Designing an antibody against a TopBP1 BRCT domain

The target is a BRCT domain of DNA topoisomerase 2-binding protein 1-A from Xenopus laevis. Its site spans helices and loops, mixing charged side chains with hydrophobic patches. All structures and binding effects described here are computed, not measured.

Target: VYNMAMADVTISCTSLDKETREDVHHYVQIMGGCVYRDLNVSVTHLIAGEVGSKKYLVAASLEKPILLPSWVKELWEKSNQRIIRYSDV

Starting antibody Fv: VH: QVQLVQSGSEVKKPGASVKVSCKASGYTFGGYQISWVRQAPGQGLEWMGWIYSDGGMAKYGNNLQGRVTVTTDTSTATAYMEVRSLTSDDTAVYYCARRPLLYLLKRDEVWGQGTLVTVSS VL: DVVMTQSPLSLPVTLGQPASISCRSSQSLVDDDGNSWLNWFQQRPGQSPRRLIYKASNRDSGVPDRFSGSGSGTTFTLKISRVEAEDVGIYYCMQDDHSPRTFGQGTKVEIK

Co-folded model of the target and the binder:
């Protein structure tokens, strides 16, 4: 039932209002990804509402991708318009 | 250095729609949050909605969710707010504001000059 | 909606004296990083609002250091250490942690 657009994606969030954070978690999970509260080795992408938090600085020093919440929503809209399955890659 | 220039004042009849533009002059549009706030004559501030500058997510006030749409056009560095089904209670000055999100320098919030929308029969 | 309550709503002040404005939220504004998402805005007569303080205590650039913010969770204060004539206007607190974003009623600061 879930699409797989983020099957290899594990996120953590920083500097997001509560509603945006919940939306990001929801879309990542329905696209097959994982969410963690903490920034740990398993996290592949940090979703940040702004720069400058401790979590942001650690992610930057480790050269992990840091993206706005809009990246998640854009991928949901693209995958929802076309069914994207992991096997199609 | 960056200015937000809003479209001119509008007079509308009840039931009409209004679309206010907010253009960033001077430079880049990406990496910002654009907010819309209104102020009825003699009243306080009321948050309308916001959008990321790339158009990815928008959030709205609960009382306004059905009538308000915010959008962006990155090619012209312009944000828009449309209010449909206007009533006299929508008479207000409408402001846009820009908040930097992904820049370590220049973190100040910048406000447009305001756009007066008058709804009268 | 989170209700933001300011006190006082009208604040006559004497030039050169301190001024203090309180803001209370109906819910906690603390995020996962321990920051409280409380902002203070100034609106001078006839002008657009201007943000003074974000995340409870951080000044925007160009904001004089006589303005300071403090507090966390649900209770917040904006202080002006020595009021100047240019400080006349209406001050608003605003939370951007919960949707929708909400403002306090405003506090009108006048010289008297």
């Amino acid at each position: 039932v879930y699409n797989m657009a983020m099957a290899d994606v594990t996120i953590s969030c920083t500097s997001l209002d509560k509603e945006t954070r919940e939306d990001v978690h929801h879309y990542v999970q329905i696209m097959g990804g994982c969410v963690y509260r903490d920034l740990n080795v398993s996290v592949t992408h940090l979703i940040a509402g702004e720069v400058g938090s401790k979590k942001y600085l650690v992610a930057a020093s480790l050269e992990k991708p840091i993206l706005l919440p809009s990246w998640v929503k854009e991928l949901w809209e693209k995958s929802n318009q076309r069914i994207i399955r992991y096997s199609d890659v | 250095q960056v200015q937000l220039v809003q479209s001119g004042s509008e007079v509308k009849k009840p039931g009409a729609s209004v679309k206010v533009s907010c253009k960033a002059s001077g430079y880049t549009f990406g990496g910002y949050q654009i907010s819309w706030v209104r102020q009825a004559p003699g009243q306080g501030l009321e948050w309308m909605g916001w959008i990321y500058s790339d158009g990815g997510m928008a959030k709205y006030g609960n009382n306004l969710q059905g009538r308000v749409t915010v959008t962006t056009d990155t090619s012209t560095a312009t944000a828009y707010m449309e209010v449909r089904s206007l009533t006299s209670d929508d008479t207000a000055v409408y402001y846009c504001a820009r908040r930097p999100l992904l820049y370590l320098l220049k973190r100040d919030e910048v406000w447009g000059q305001g756009t007066l929308v008058t709804v009268s029969s | 909606d989170v209700v933001m309550t300011q006190s006082p709503l009208s604040l006559p002040v004497t030039l050169g004296q301190p001024a203090s404005i309180s803001c209370r939220s109906s819910q906690s504004l603390v995020d996962d990083d321990g920051n409280s998402w409380l902002n203070w805005f100034q609106q001078r007569p006839g002008q657009s609002p201007r943000r003074l303080i974000y995340k409870a205590s951080n000044r925007d650039s160009g904001v004089p250091d006589r303005f300071s913010g403090s507090g966390s969770g649900t209770t917040f204060t904006l202080k002006i250490s020595r009021v100047e004539a240019e400080d006349v206007g209406i001050y608003y607190c605003m939370q951007d942690d919960h949707s929708p974003r909400t403002f306090g009623q405003g506090t009108k600061v006048e010289i008297k």

Numbering is sequential along each chain. Each design is made from, and compared with, the baseline: the best so far, initially the starting Fv.

Design 1. What follows from heavy-chain Met57 to Arg, Lys59 to Asp, Leu104 to Phe and Arg107 to Tyr? Prediction: a much weaker binder is expected, with no reliable pose. In the baseline, Met57 rests on target Pro69 and Lys73, and Leu104 on Val51, while Lys59 and Arg107 form salt bridges with target Asp23 and Glu50. Removing both positive partners plausibly hurts, though neither substitution is isolated.

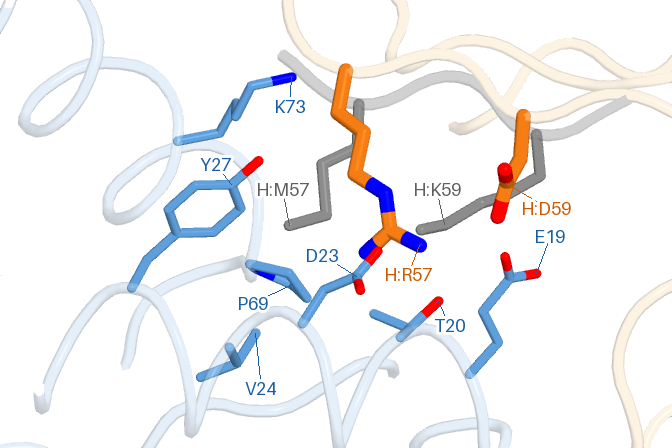
Heavy-chain Met57 to Arg and Lys59 to Asp, overlaid on the baseline pose near target Asp23, Pro69 and Lys73, with old side chains gray, new ones orange and target residues blue. Only one of the repeated predictions is pictured each time, with dashes for its possible hydrogen bonds; the text counts only contacts that most of the models share.

Design 2. How do heavy-chain Leu101 to Val and Leu104 to Lys fare? Prediction: affinity is expected to fall, and the pose is uncertain. In this CDR-H3 pair, Leu101 lies against target Glu50 and shares a backbone hydrogen bond with Val51, which Leu104 also touches. Shortening one and charging the other may spoil that packing.

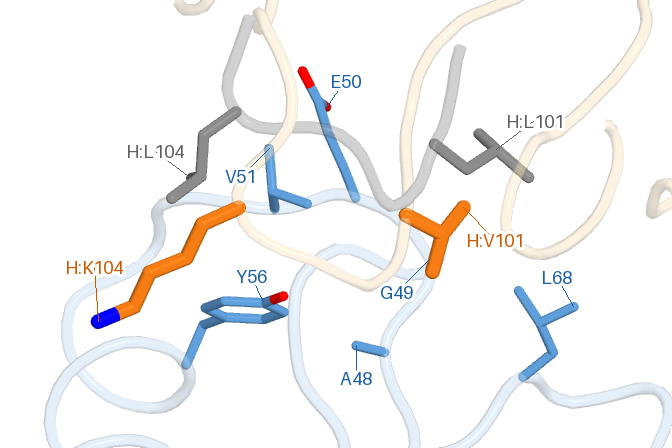
Heavy-chain Leu101 to Val and Leu104 to Lys near target Glu50, Val51 and Leu68.

Design 3. What does heavy-chain Asp54 to Gly do? Prediction: binding is sharply reduced, and no dependable complex emerges. Asp54 in CDR-H2 hydrogen-bonds to target Ser70. Glycine has no side chain to accept such a bond and may also loosen the loop.

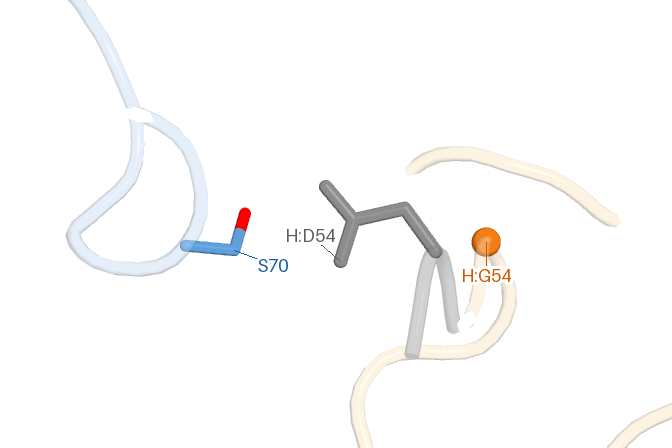
Heavy-chain Asp54 to Gly beside target Ser70, overlaid on the baseline pose.

Design 4. What about heavy-chain Gly56 to Lys? Prediction: the design is far inferior by the score and cannot be placed reliably. Gly56 only grazes target Ser70 and Lys73. A positive charge near Lys73 could be unfavorable, although target Glu74 is also close.

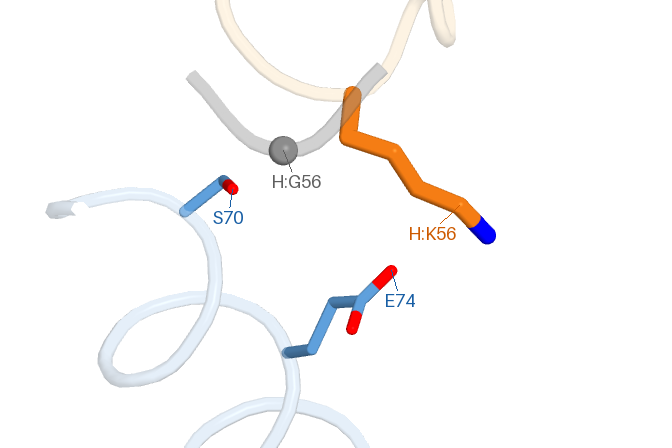
Heavy-chain Gly56 to Lys near target Ser70 and Glu74.

Design 5. What comes of heavy-chain Tyr52 to Val with light-chain Val30 to Ile? Prediction: a large loss of affinity is expected, with the pose unresolved. Tyr52 covers target Leu68 and Pro69, which valine may be too short to do. Val30 bonds to target Lys18 through its backbone, which isoleucine shares, but the two effects are not separated.

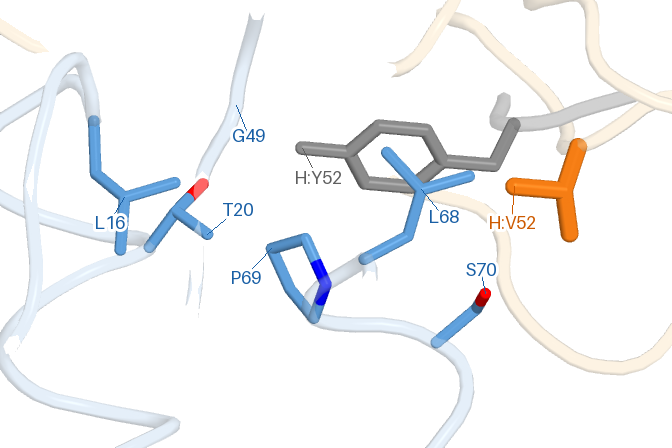
Heavy-chain Tyr52 to Val near target Leu68 and Pro69, overlaid on the baseline pose.

Design 6. How do heavy-chain Gly56 to Met, Leu101 to Tyr and Leu102 to Val combine with light-chain Asp33 to His? Prediction: binding is reduced, and the antibody docks differently. Tyr101 leaves target Glu50 and Val51 for Asp23, Tyr27, Pro69 and Lys73. Met56 reaches target Val1, Tyr2 and Ile30, Val102 meets Thr20, and His33 trades a hydrogen bond to Thr14 for a faint touch on Leu16. The new contacts apparently do not repay the old.

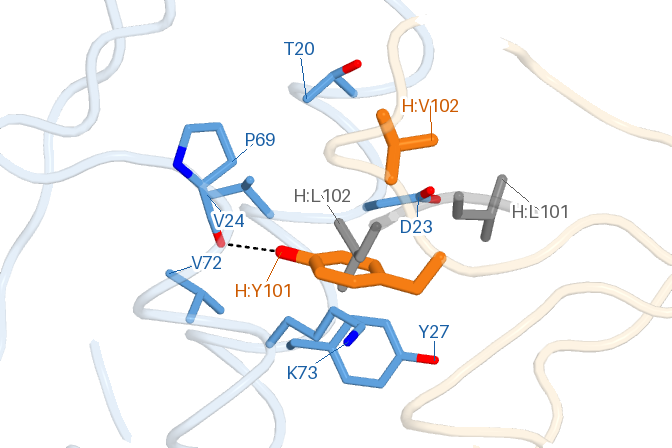
Heavy-chain Leu101 to Tyr and Leu102 to Val near target Thr20, Asp23 and Tyr27, with the baseline overlaid on this design's pose.

Design 7. What results from heavy-chain Leu102 to Ile and Tyr103 to Leu, plus light-chain Asp32 to Tyr and Asp97 to Glu? Prediction: this is expected to be a far weaker binder, lacking a trustworthy pose. The two heavy-chain residues only brush target Val51, whereas Asp97 pairs with Lys18 and Asp32 with Arg21 and Arg37. Tyrosine cannot replace those arginine salt bridges, which is one possible cause.

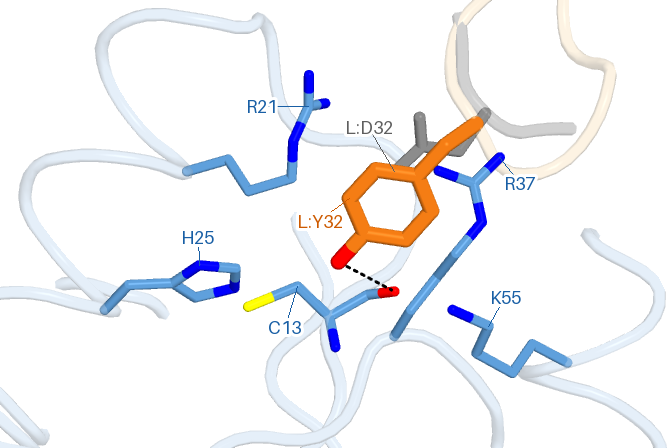
Light-chain Asp32 to Tyr near target Arg21 and Arg37.

Design 8. What does light-chain Asp97 to Trp do? Prediction: binding is essentially unchanged, so the baseline stays. This CDR-L3 position gives up its salt bridge to target Lys18 but keeps the backbone hydrogen bond, and the ring lies against Asp17 and Lys18. Some CDR-H3 packing on target Glu50 and Val51 disappears, so gains and losses may cancel.

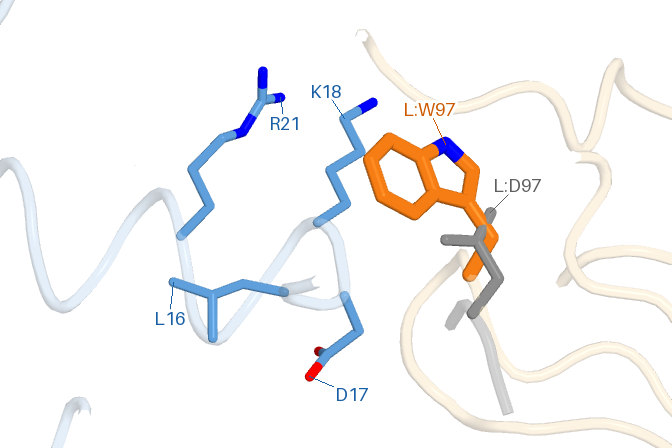
Light-chain Asp97 to Trp near target Asp17, Lys18 and Arg21.

Design 9. What about heavy-chain Asp54 to Gly with light-chain Asp31 to Pro, Lys55 to Gln and Asp97 to Leu? Prediction: binding is greatly reduced, with no settled pose. Gly54 is already costly alone. Glutamine and leucine also cannot form the salt bridges to target Glu50 and Lys18, and proline may reshape CDR-L1.

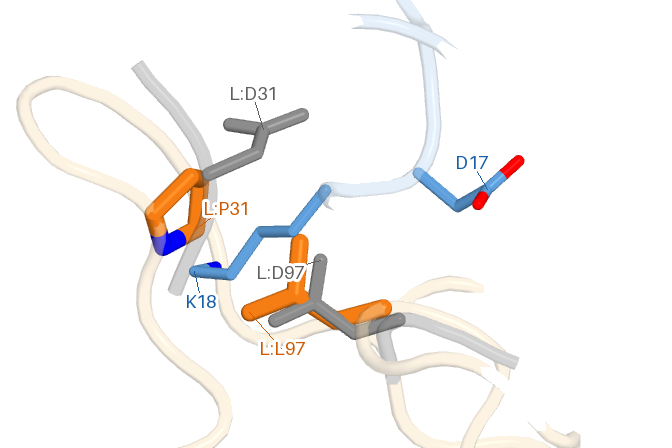
Light-chain Asp97 to Leu and Asp31 to Pro near target Asp17 and Lys18, overlaid on the baseline pose.

Design 10. How do heavy-chain Asp54 to Tyr and Leu101 to Arg fare with light-chain Asp33 to Asn and Lys55 to Asn? Prediction: the result is far inferior by the score, and its placement is doubtful. The original residues engage target Ser70, Glu50 with Val51, Thr14 and Glu50, respectively. With so many contacts at stake, no single cause can be assigned.

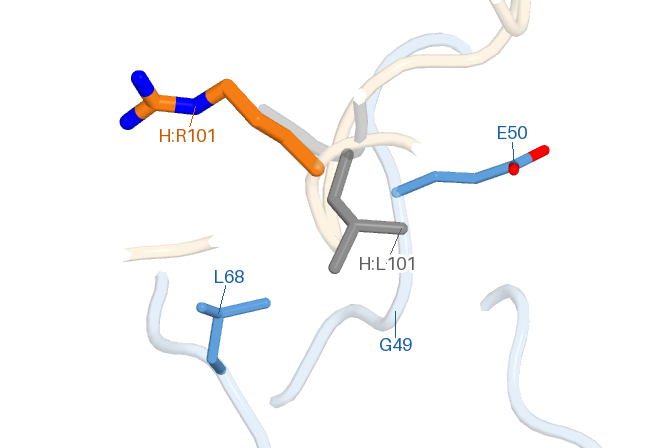
Heavy-chain Leu101 to Arg near target Glu50 and Leu68, overlaid on the baseline pose.

Design 11. What follows from heavy-chain Tyr52 to Trp and Leu101 to Gln, with light-chain Lys55 to Gly and Asp96 to Glu? Prediction: the set is expected to reduce affinity steeply, and yields no credible pose. Asp96 scarcely meets target Asp17. Likelier causes are the deleted salt bridge to target Glu50, a polar residue beside Val51, or crowding at Pro69.

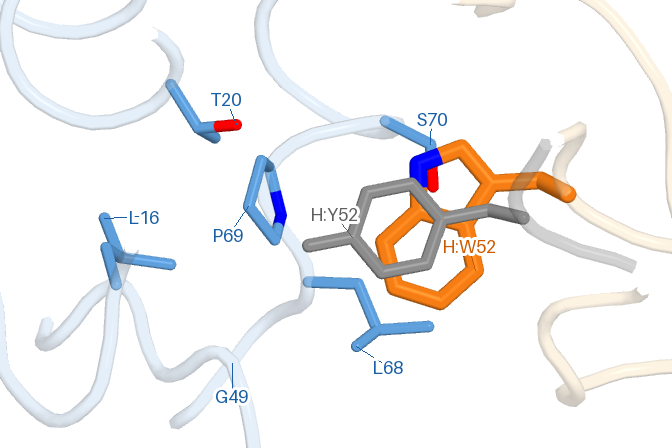
Heavy-chain Tyr52 to Trp near target Leu68 and Pro69, overlaid on the baseline pose.

Design 12. What does light-chain Asp31 to Ser do? Prediction: a much weaker binder is expected, without a reliable pose. Asp31 hardly touches target Lys18, so its contacts do not explain the loss. It may support the shape of CDR-L1.

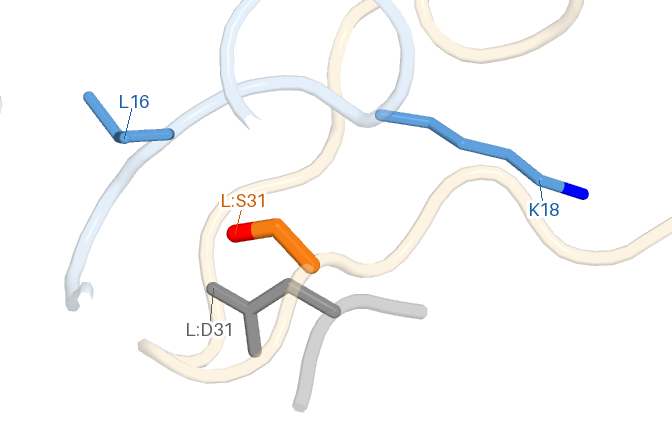
Light-chain Asp31 to Ser near target Leu16 and Lys18.

Design 13. What about light-chain Asp97 to Tyr? Prediction: binding is improved, and this becomes the baseline. Like tryptophan, tyrosine gives up the salt bridge, lies against target Asp17 and Lys18, and keeps the backbone bond to Lys18. It also hydrogen-bonds to target Arg21, which may explain its advantage, even though light-chain Val30 and His98 lose contacts with Lys18.

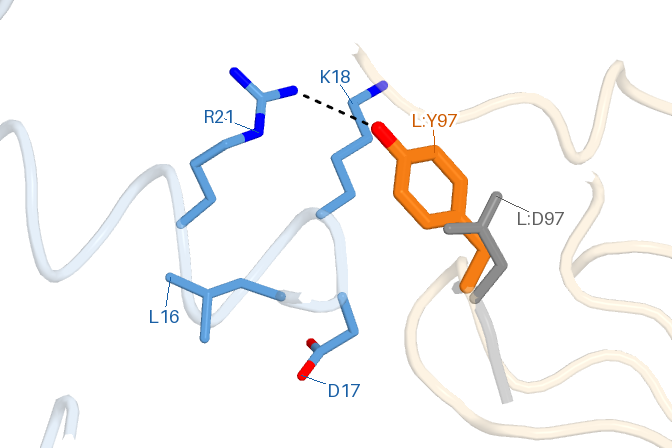
Light-chain Asp97 to Tyr near target Asp17, Lys18 and Arg21.

Design 14. What comes of heavy-chain Gly56 to Phe with light-chain Asp33 to Glu? Prediction: the pair is expected to enhance affinity, and both join the baseline. Phe56 spreads over target Ser70, Lys73 and Glu74, with a backbone hydrogen bond to Lys73; a neutral ring may suit this surface better than lysine does. The longer Glu33 keeps the bond to target Thr14, packs against it and bonds to the Ser15 backbone. Light-chain Asp32 loses its salt bridge to target Arg21. Either substitution, or both, could supply the gain.

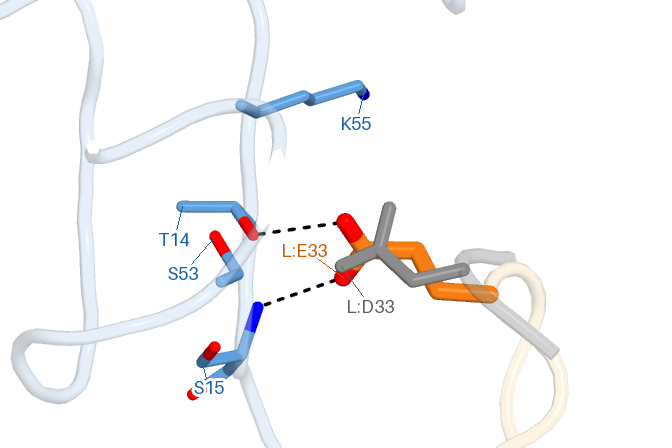
Light-chain Asp33 to Glu near target Thr14 and Ser15.

Design 15. How do heavy-chain Phe56 to Trp and Leu104 to Phe combine with light-chain Tyr97 to Glu and Ser99 to Ile? Prediction: binding is heavily reduced, and the pose is indeterminate. Glu97 removes the ring lying on target Asp17 and Lys18, and isoleucine lacks the hydroxyl that Ser99 offers Glu19. The bulkier heavy-chain residues may also fit poorly against target Lys73 and Val51.

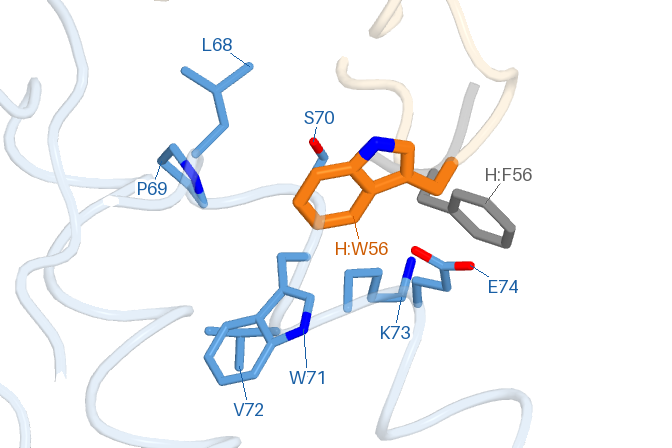
Heavy-chain Phe56 to Trp near target Ser70, Lys73 and Glu74, overlaid on the baseline pose.

Design 16. What does heavy-chain Leu104 to Met do? Prediction: binding is about the same, and leucine stays. Methionine only skims target Val51, suggesting that close packing from this position is dispensable.

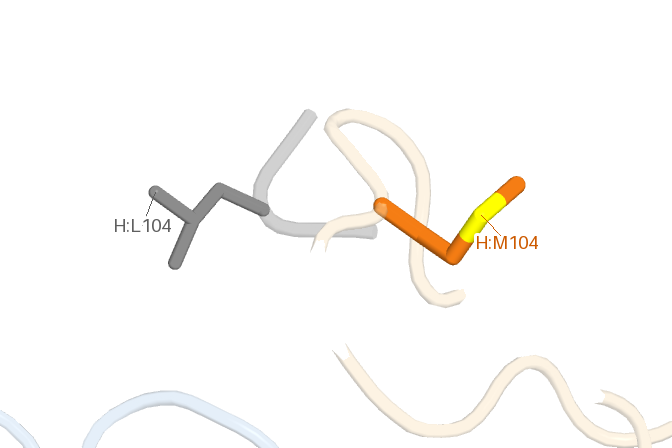
Heavy-chain Leu104 to Met, with the baseline overlaid on this design's pose and no target residue near enough to draw.

Design 17. What results from heavy-chain Phe29 to Ser, Gly31 to Asn and Tyr103 to Pro, plus light-chain Arg101 to Tyr? Prediction: the design is superior by the score, and all four are kept. Asn31 packs against target Leu68, which glycine only grazed. Light-chain Tyr101 packs against and hydrogen-bonds to target Asp17, where arginine had no steady contact. Ser29 stays off the target and Pro103 just brushes Val51. Heavy-chain Leu102 now meets target Ala48 and bonds backbone to backbone with Gly49, perhaps because proline reshapes the loop, while heavy-chain Tyr52 loses contact with Leu68 and Ser70. No substitution can be credited alone.

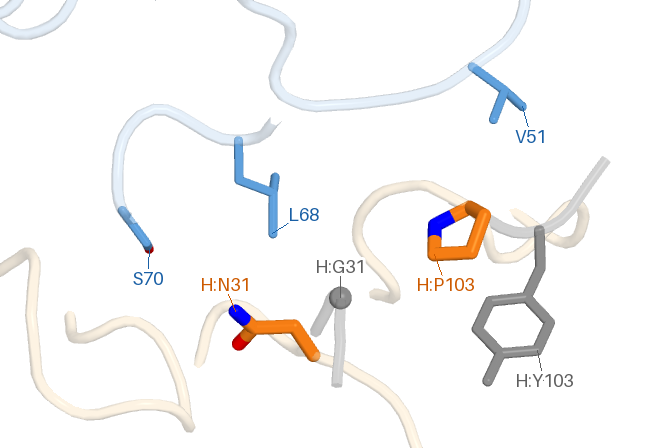
Heavy-chain Gly31 to Asn and Tyr103 to Pro near target Val51, Leu68 and Ser70.

Design 17 is the best overall, with a confidently modelled interface and far stronger predicted binding than the start.

Final Fv: VH: QVQLVQSGSEVKKPGASVKVSCKASGYTSGNYQISWVRQAPGQGLEWMGWIYSDGFMAKYGNNLQGRVTVTTDTSTATAYMEVRSLTSDDTAVYYCARRPLLPLLKRDEVWGQGTLVTVSS VL: DVVMTQSPLSLPVTLGQPASISCRSSQSLVDDEGNSWLNWFQQRPGQSPRRLIYKASNRDSGVPDRFSGSGSGTTFTLKISRVEAEDVGIYYCMQDYHSPYTFGQGTKVEIK

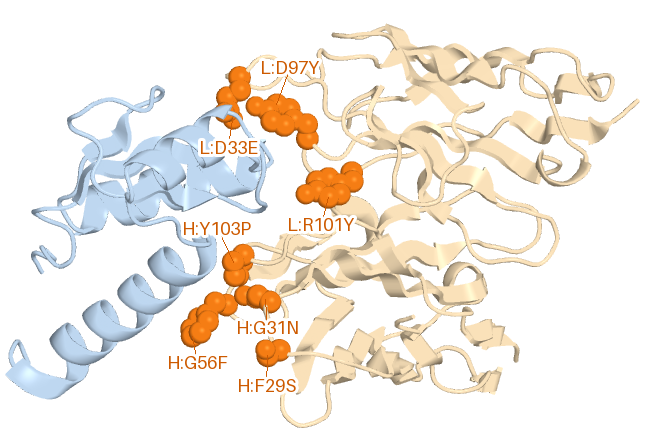
The whole final complex, with the target pale blue, the antibody pale orange and side chains that differ from the start as orange spheres.

The predictions favor aromatic and hydrogen-bonding side chains along target Thr14 to Arg21. Light-chain Tyr97 has the clearest individual support, and is joined by Glu33, Trp37, Ser99 and Tyr101. Around target Leu68 to Glu77, they favor packing from heavy-chain Asn31, Tyr52, Phe56 and Met57, with Asp54 bonding to Ser70. Heavy-chain Leu101, Leu102 and Leu105 provide hydrophobic cover for target Leu68, Ile66 and Ala48 to Val51. Positive partners remain at the acidic residues: heavy-chain Lys59 for target Asp23, and heavy-chain Arg107 and light-chain Lys55 for target Glu50.

The clearest substitutions to avoid, each predicted to be very costly alone, are heavy-chain Asp54 to Gly, heavy-chain Gly56 to Lys and light-chain Asp31 to Ser. Removing the positive partners also looks unfavorable, though that evidence comes only from combined substitutions.